A phenylalanine on one strand of the target stood among aliphatic side chains, next to a loop offering backbone hydrogen bonds. This was our site on the UPF0102 protein RA29_10825 from Rhodobacterales.

Here was the target sequence: MSYLAGLAAEEIVVRAYRAAGYKLVAERWRGRRGEIDLVFSTAVGVVMVEVKASKSFDAAAAHLTPAQVSRLYATADEYLGTLPNGSLTDVRFDVALVDQSGGLNIFENAFAGCI

And here was the starting minibinder, 94 residues long: MSRRERKRAMRRWALRRLRLLKGTAERMKDALEEAIRSGKKSERSLEKMKEALQNFLDAIEEAEEAIREEDFGRFDDAFGEALAANFLFRVAGQ

The structures were modelled, so take every effect on binding as a prediction, not a measurement. The binder met the target mainly through its third helix, with help from its first. Each round began from the best design so far, and only improvements were carried forward.

## Round 1: Phe79Met

We began with Phe79Met in the binder's third helix, where the ring rested against target Tyr73 and Cys114. Effect on affinity: none expected. Methionine found no lasting contact, which suggested that the phenylalanine had contributed little.

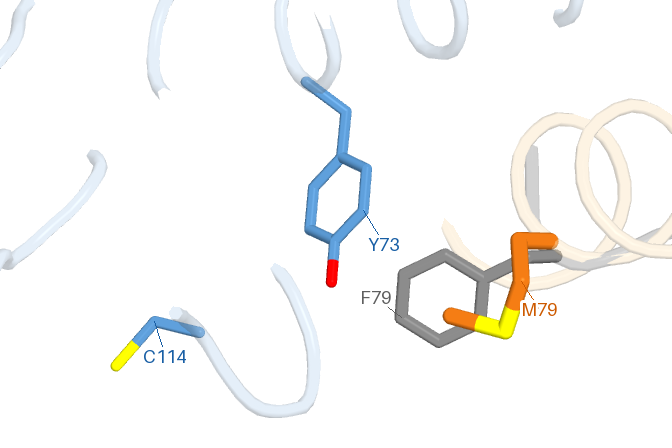
Phe79Met beside target Tyr73 and Cys114, with the old side chain gray, the new one orange and target residues blue. These views use one predicted model apiece and draw its polar contacts as dashes; some don't hold up in repeat predictions, and the text doesn't count them.

## Round 2: Arg17Met/Asp77Asn/Glu81Leu

In the binder, first-helix Arg17 grazed target Tyr73, Cys114 and Ile115, while third-helix Asp77 brushed target Ser70 and Glu81 lay against target Pro66. With Arg17Met/Asp77Asn/Glu81Leu engineered in, the target was predicted to find a far looser partner. No reliable binding arrangement emerged. Removing these charges may have mattered, but no single substitution could be blamed.

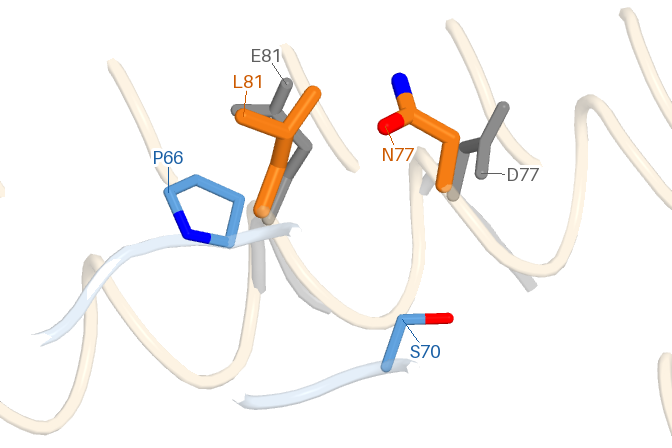
Glu81Leu and Asp77Asn with target Pro66 and Ser70.

## Round 3: Arg90Trp/Val91Leu/Gln94Leu

Binder Arg90 and Val91, late in the third helix, and Gln94 just beyond it all touched target Phe107, our opening phenylalanine. The arginine also hydrogen-bonded to the target backbone from Glu108 to Ala110, and the glutamine to target Asn105. For Arg90Trp/Val91Leu/Gln94Leu, computed binding was far weaker than for the best design so far. The complex could not be modelled confidently, perhaps because hydrophobic bulk was a poor replacement for those hydrogen bonds.

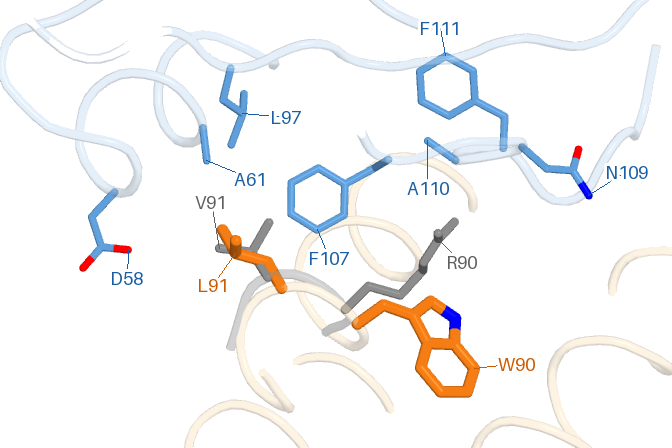
Val91Leu and Arg90Trp near target Ala61, Phe107 and Asn109.

## Round 4: Gly80Asp/Asn86Val/Arg90Asn

Along the binder's third helix, Gly80 skimmed target Pro66, Val69 and Ser70, Asn86 skimmed the target loop from Ala110 to Ala112, and Arg90 held that loop's backbone. Next to the best design so far, Gly80Asp/Asn86Val/Arg90Asn was predicted to bind far worse. Its placement was uncertain. Crowding at position 80 or lost reach at 90 were possible causes.

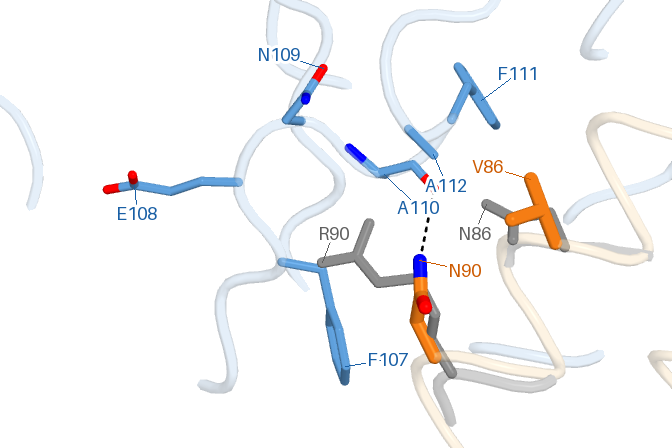
Arg90Asn and Asn86Val along target residues Phe107 to Ala112.

## Round 5: Phe87Ile

Binder Phe87, on the same helix, occupied a pocket lined by target Ala61, Leu64, Val95, Leu97 and Phe107. Phe87Ile compromised predicted affinity. Isoleucine reached only target Leu64 and Ala110, and binder Arg90 lost its hydrogen bond to target Asn109. The shorter, branched side chain probably left the pocket underfilled.

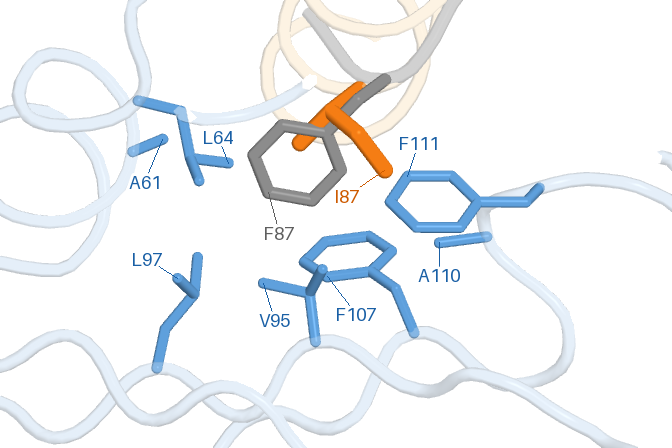
Phe87Ile among target Leu64, Val95, Leu97 and Ala110.

## Round 6: Phe87Tyr

Phe87Tyr added a hydroxyl to the binder's ring in that same pocket. Expected effect on affinity: severely detrimental. No convincing complex formed in the model. The likely difficulty was burying a polar group in a snug, greasy space.

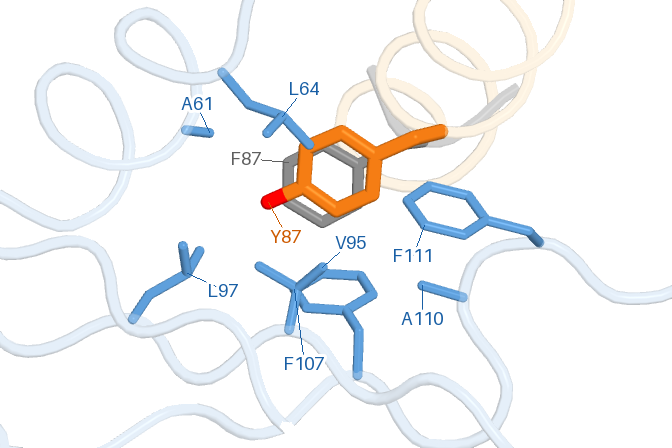
Phe87Tyr among target Leu64, Val95, Leu97 and Phe107.

## Round 7: Val91Lys

One turn along, binder Val91 sat against target Ala61 and Phe107. With Val91Lys built in, the target was expected to find a much looser partner. The binder could not be placed reliably, plausibly because a long, charged side chain suited these nonpolar neighbours poorly.

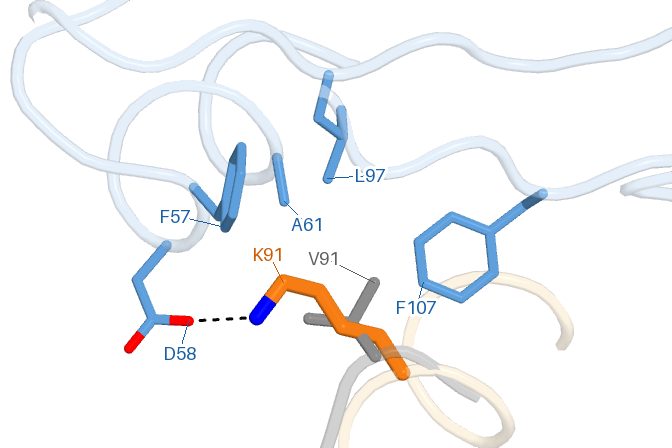
Val91Lys near target Ala61, Leu97 and Phe107.

## Round 8: Asn86Ile

Binder Asn86 made only glancing contact with target Ala110, Phe111 and Ala112. When Asn86Ile was assessed, its modelled binding was far stronger than that of the best design so far. Isoleucine settled against target Phe111, as did binder Phe87, although binder Leu20 left target Cys114. Replacing a polar amide apparently extended the hydrophobic patch. This substitution was carried forward.

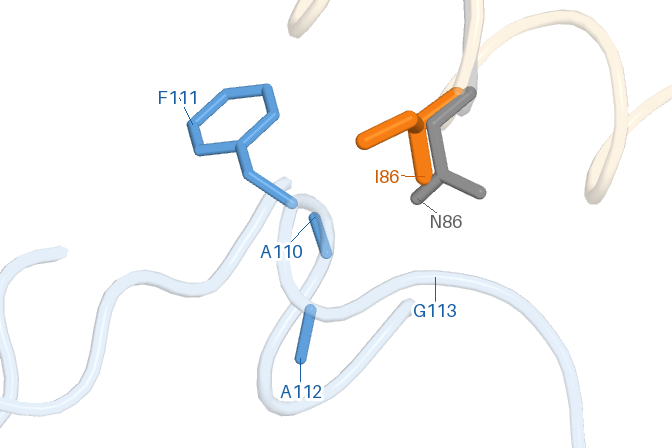
Asn86Ile beside target Ala110, Phe111 and Ala112.

## Round 9: Val91Gly

Val91Gly removed the binder side chain that met target Ala61 and Phe107. Beside the best design so far, this variant was predicted to bind worse. Glycine merely brushed target Phe57 and Phe107, and binder Phe87, Leu88 and Arg90 each lost packing, despite gains around target Tyr73 and Cys114. Valine seemed to help seat this end of the helix.

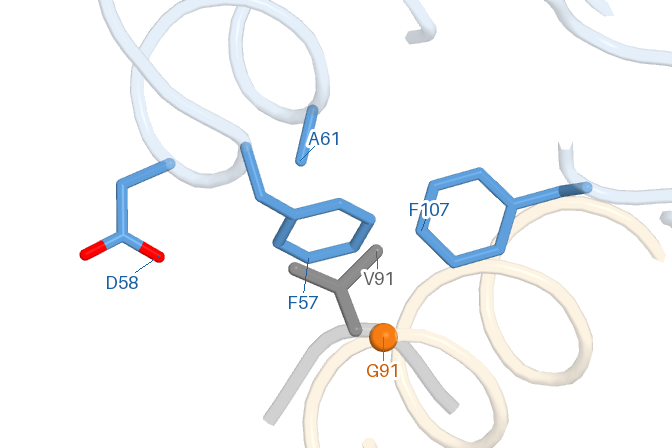
Val91Gly near target Phe57, Ala61 and Phe107.

## Round 10: Asp76Tyr/Leu83Met/Phe87Leu

On the binder's third helix, Asp76 grazed target Ser70, Leu83 leaned on target Val69, Tyr73 and Phe111, and Phe87 filled its pocket. Asp76Tyr/Leu83Met/Phe87Leu sharply compromised computed affinity. The tyrosine met target Tyr73, and its backbone hydrogen-bonded to Ser70. Methionine traded target Tyr73 for Cys114 and Ile115, while leucine missed target Leu97 and Phe111. An underfilled pocket would fit round 5, though that cause was not isolated.

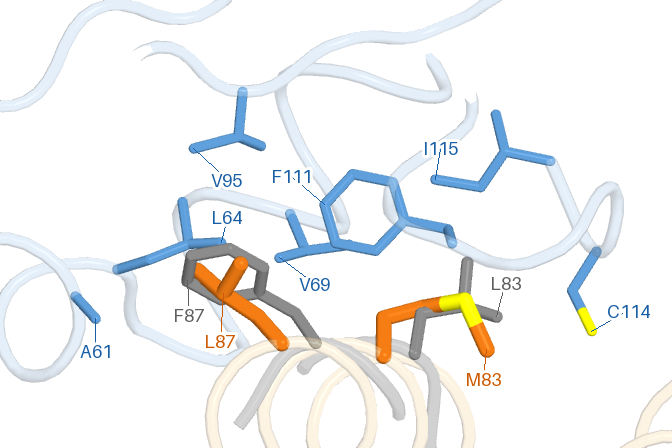
Phe87Leu and Leu83Met with target Leu64, Val69, Phe111 and Cys114.

## Round 11: Met28Val

Met28Val changed a residue in the binder's first helix that had no persistent target contact. Predicted effect on affinity: essentially none. Valine also stayed clear of the target, and new first-helix contacts with target Tyr73 and Cys114 brought no evident benefit.

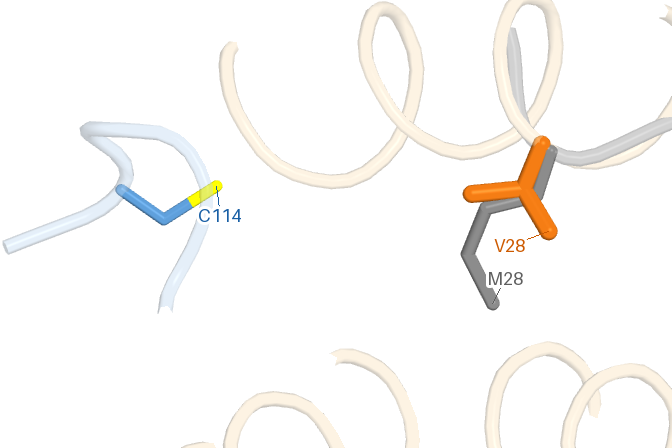
Met28Val with target Cys114.

## Round 12: Ala84Arg/Phe87Met/Arg90Tyr

Binder Ala84, in the third helix, touched target Pro66, while Phe87 held the pocket and Arg90 the loop backbone. Given Ala84Arg/Phe87Met/Arg90Tyr, the target was predicted to find a looser partner. The new arginine hydrogen-bonded to the backbone of target Ala62 and Leu64, but methionine missed the pocket's strand residues and tyrosine lost the loop hydrogen bonds. Together, the losses presumably outweighed the gain.

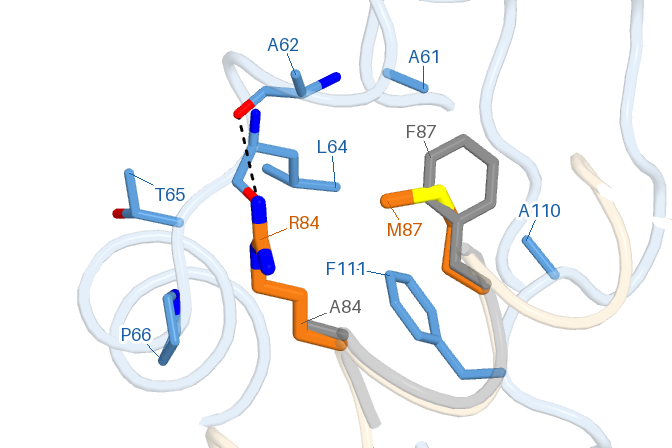
Phe87Met and Ala84Arg near target Ala62, Leu64, Pro66 and Phe111.

## Round 13: Phe79Val

Binder Phe79 now rested on target Tyr73 alone. For Phe79Val, computed binding was on par with that of the best design so far. Valine made no sustained contact, again suggesting that the phenyl ring was dispensable.

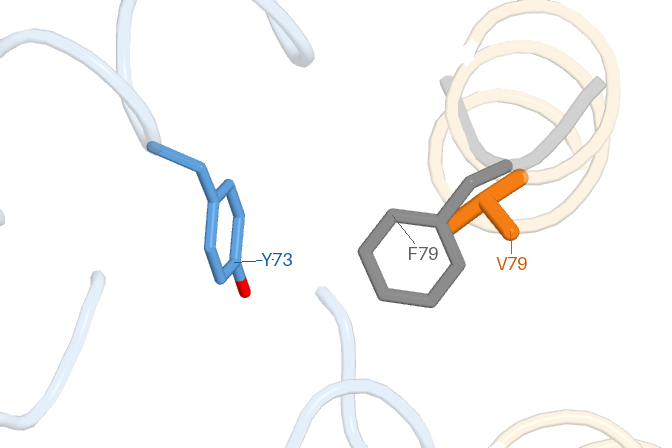
Phe79Val with target Tyr73.

## Round 14: Phe79His

Phe79His changed that same binder ring against target Tyr73. Next to the best design so far, the variant was predicted to bind better, and it was kept. Histidine preserved the contact. A smaller, more polar ring may have suited this spot, but the contacts alone did not explain the gain.

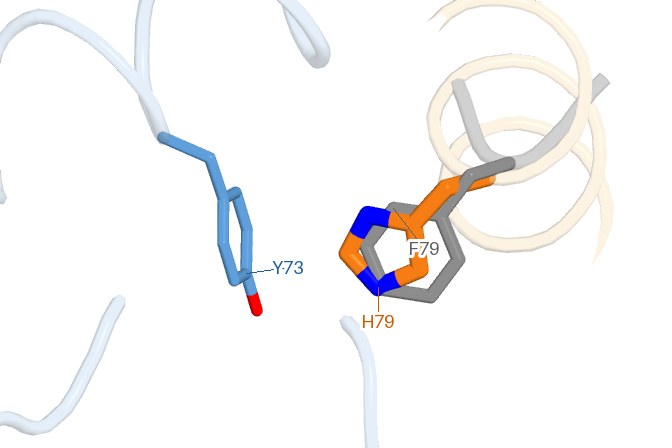
Phe79His with target Tyr73.

## Round 15: Arg90Pro

Binder Arg90 lay across target Phe107 and at this stage hydrogen-bonded to the backbone of Glu108 and Asn109. Arg90Pro greatly reduced predicted affinity, leaving no trustworthy model of the complex. Proline could not donate those bonds and probably distorted the helix too.

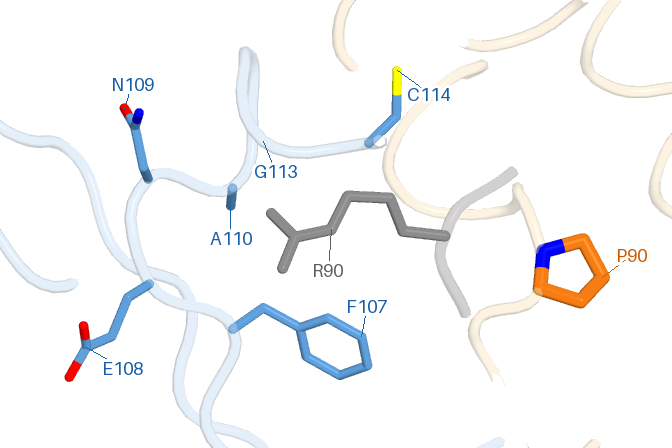
Arg90Pro, laid onto the earlier design's pose, near target Phe107, Glu108 and Asn109.

## Round 16: Trp13Asp/Leu88Trp/Arg90Gln

In the binder, first-helix Trp13 had no stable target contact, third-helix Leu88 touched target Ala61, and Arg90 held target Phe107 and the adjoining loop. Expected effect of Trp13Asp/Leu88Trp/Arg90Gln on affinity: beneficial. Aspartate stayed off the target, the new tryptophan covered target Ala61 and Ala62, and glutamine kept target Phe107 while hydrogen-bonding to the backbone of Asn109 and Ala110. Binder Arg16 and Arg17 also engaged target Tyr73. Broader packing with continued loop bonding may have helped, but the credit could not be divided. All three substitutions were kept.

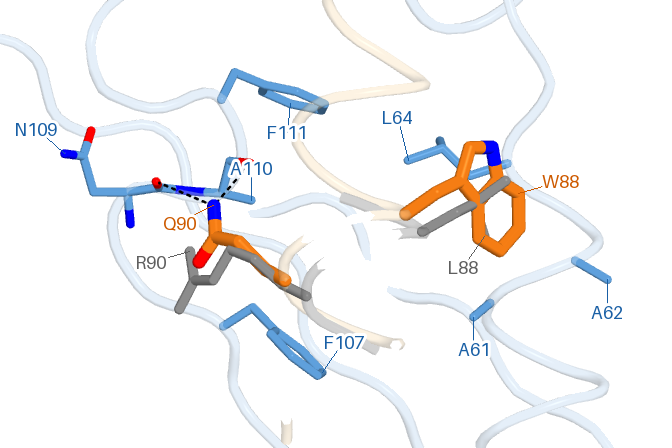
Arg90Gln and Leu88Trp with target Ala61, Ala62, Phe107, Asn109 and Ala110.

## What the target wanted

The best design overall carried Trp13Asp/Phe79His/Asn86Ile/Leu88Trp/Arg90Gln. It had a confidently modelled interface and was predicted to bind far better than the start.

Its sequence was: MSRRERKRAMRRDALRRLRLLKGTAERMKDALEEAIRSGKKSERSLEKMKEALQNFLDAIEEAEEAIREEDFGRFDDAHGEALAAIFWFQVAGQ

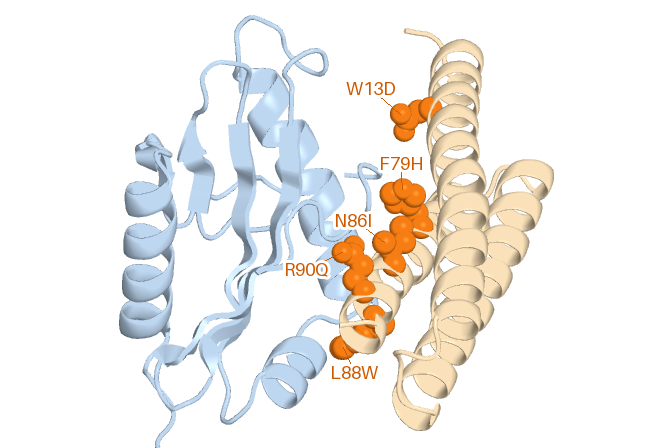
The whole final complex, with the target pale blue, the binder pale orange and side chains that differ from the start as orange spheres.

So what should we take away? The predictions favored a hydrophobic face on the binder's third helix: phenylalanine at 87 to fill the pocket, isoleucine at 86 against target Phe111, and valine at 91 against target Phe107. Around that core, they favored histidine at 79 beside target Tyr73 and a hydrogen-bond donor at 90, arginine or glutamine, able to reach the target's loop backbone. Binder Leu83 and Trp88 added packing, though neither position was varied alone.

The predictions disfavored a smaller or hydroxyl-bearing side chain at binder position 87, lysine or glycine at 91, and proline at 90.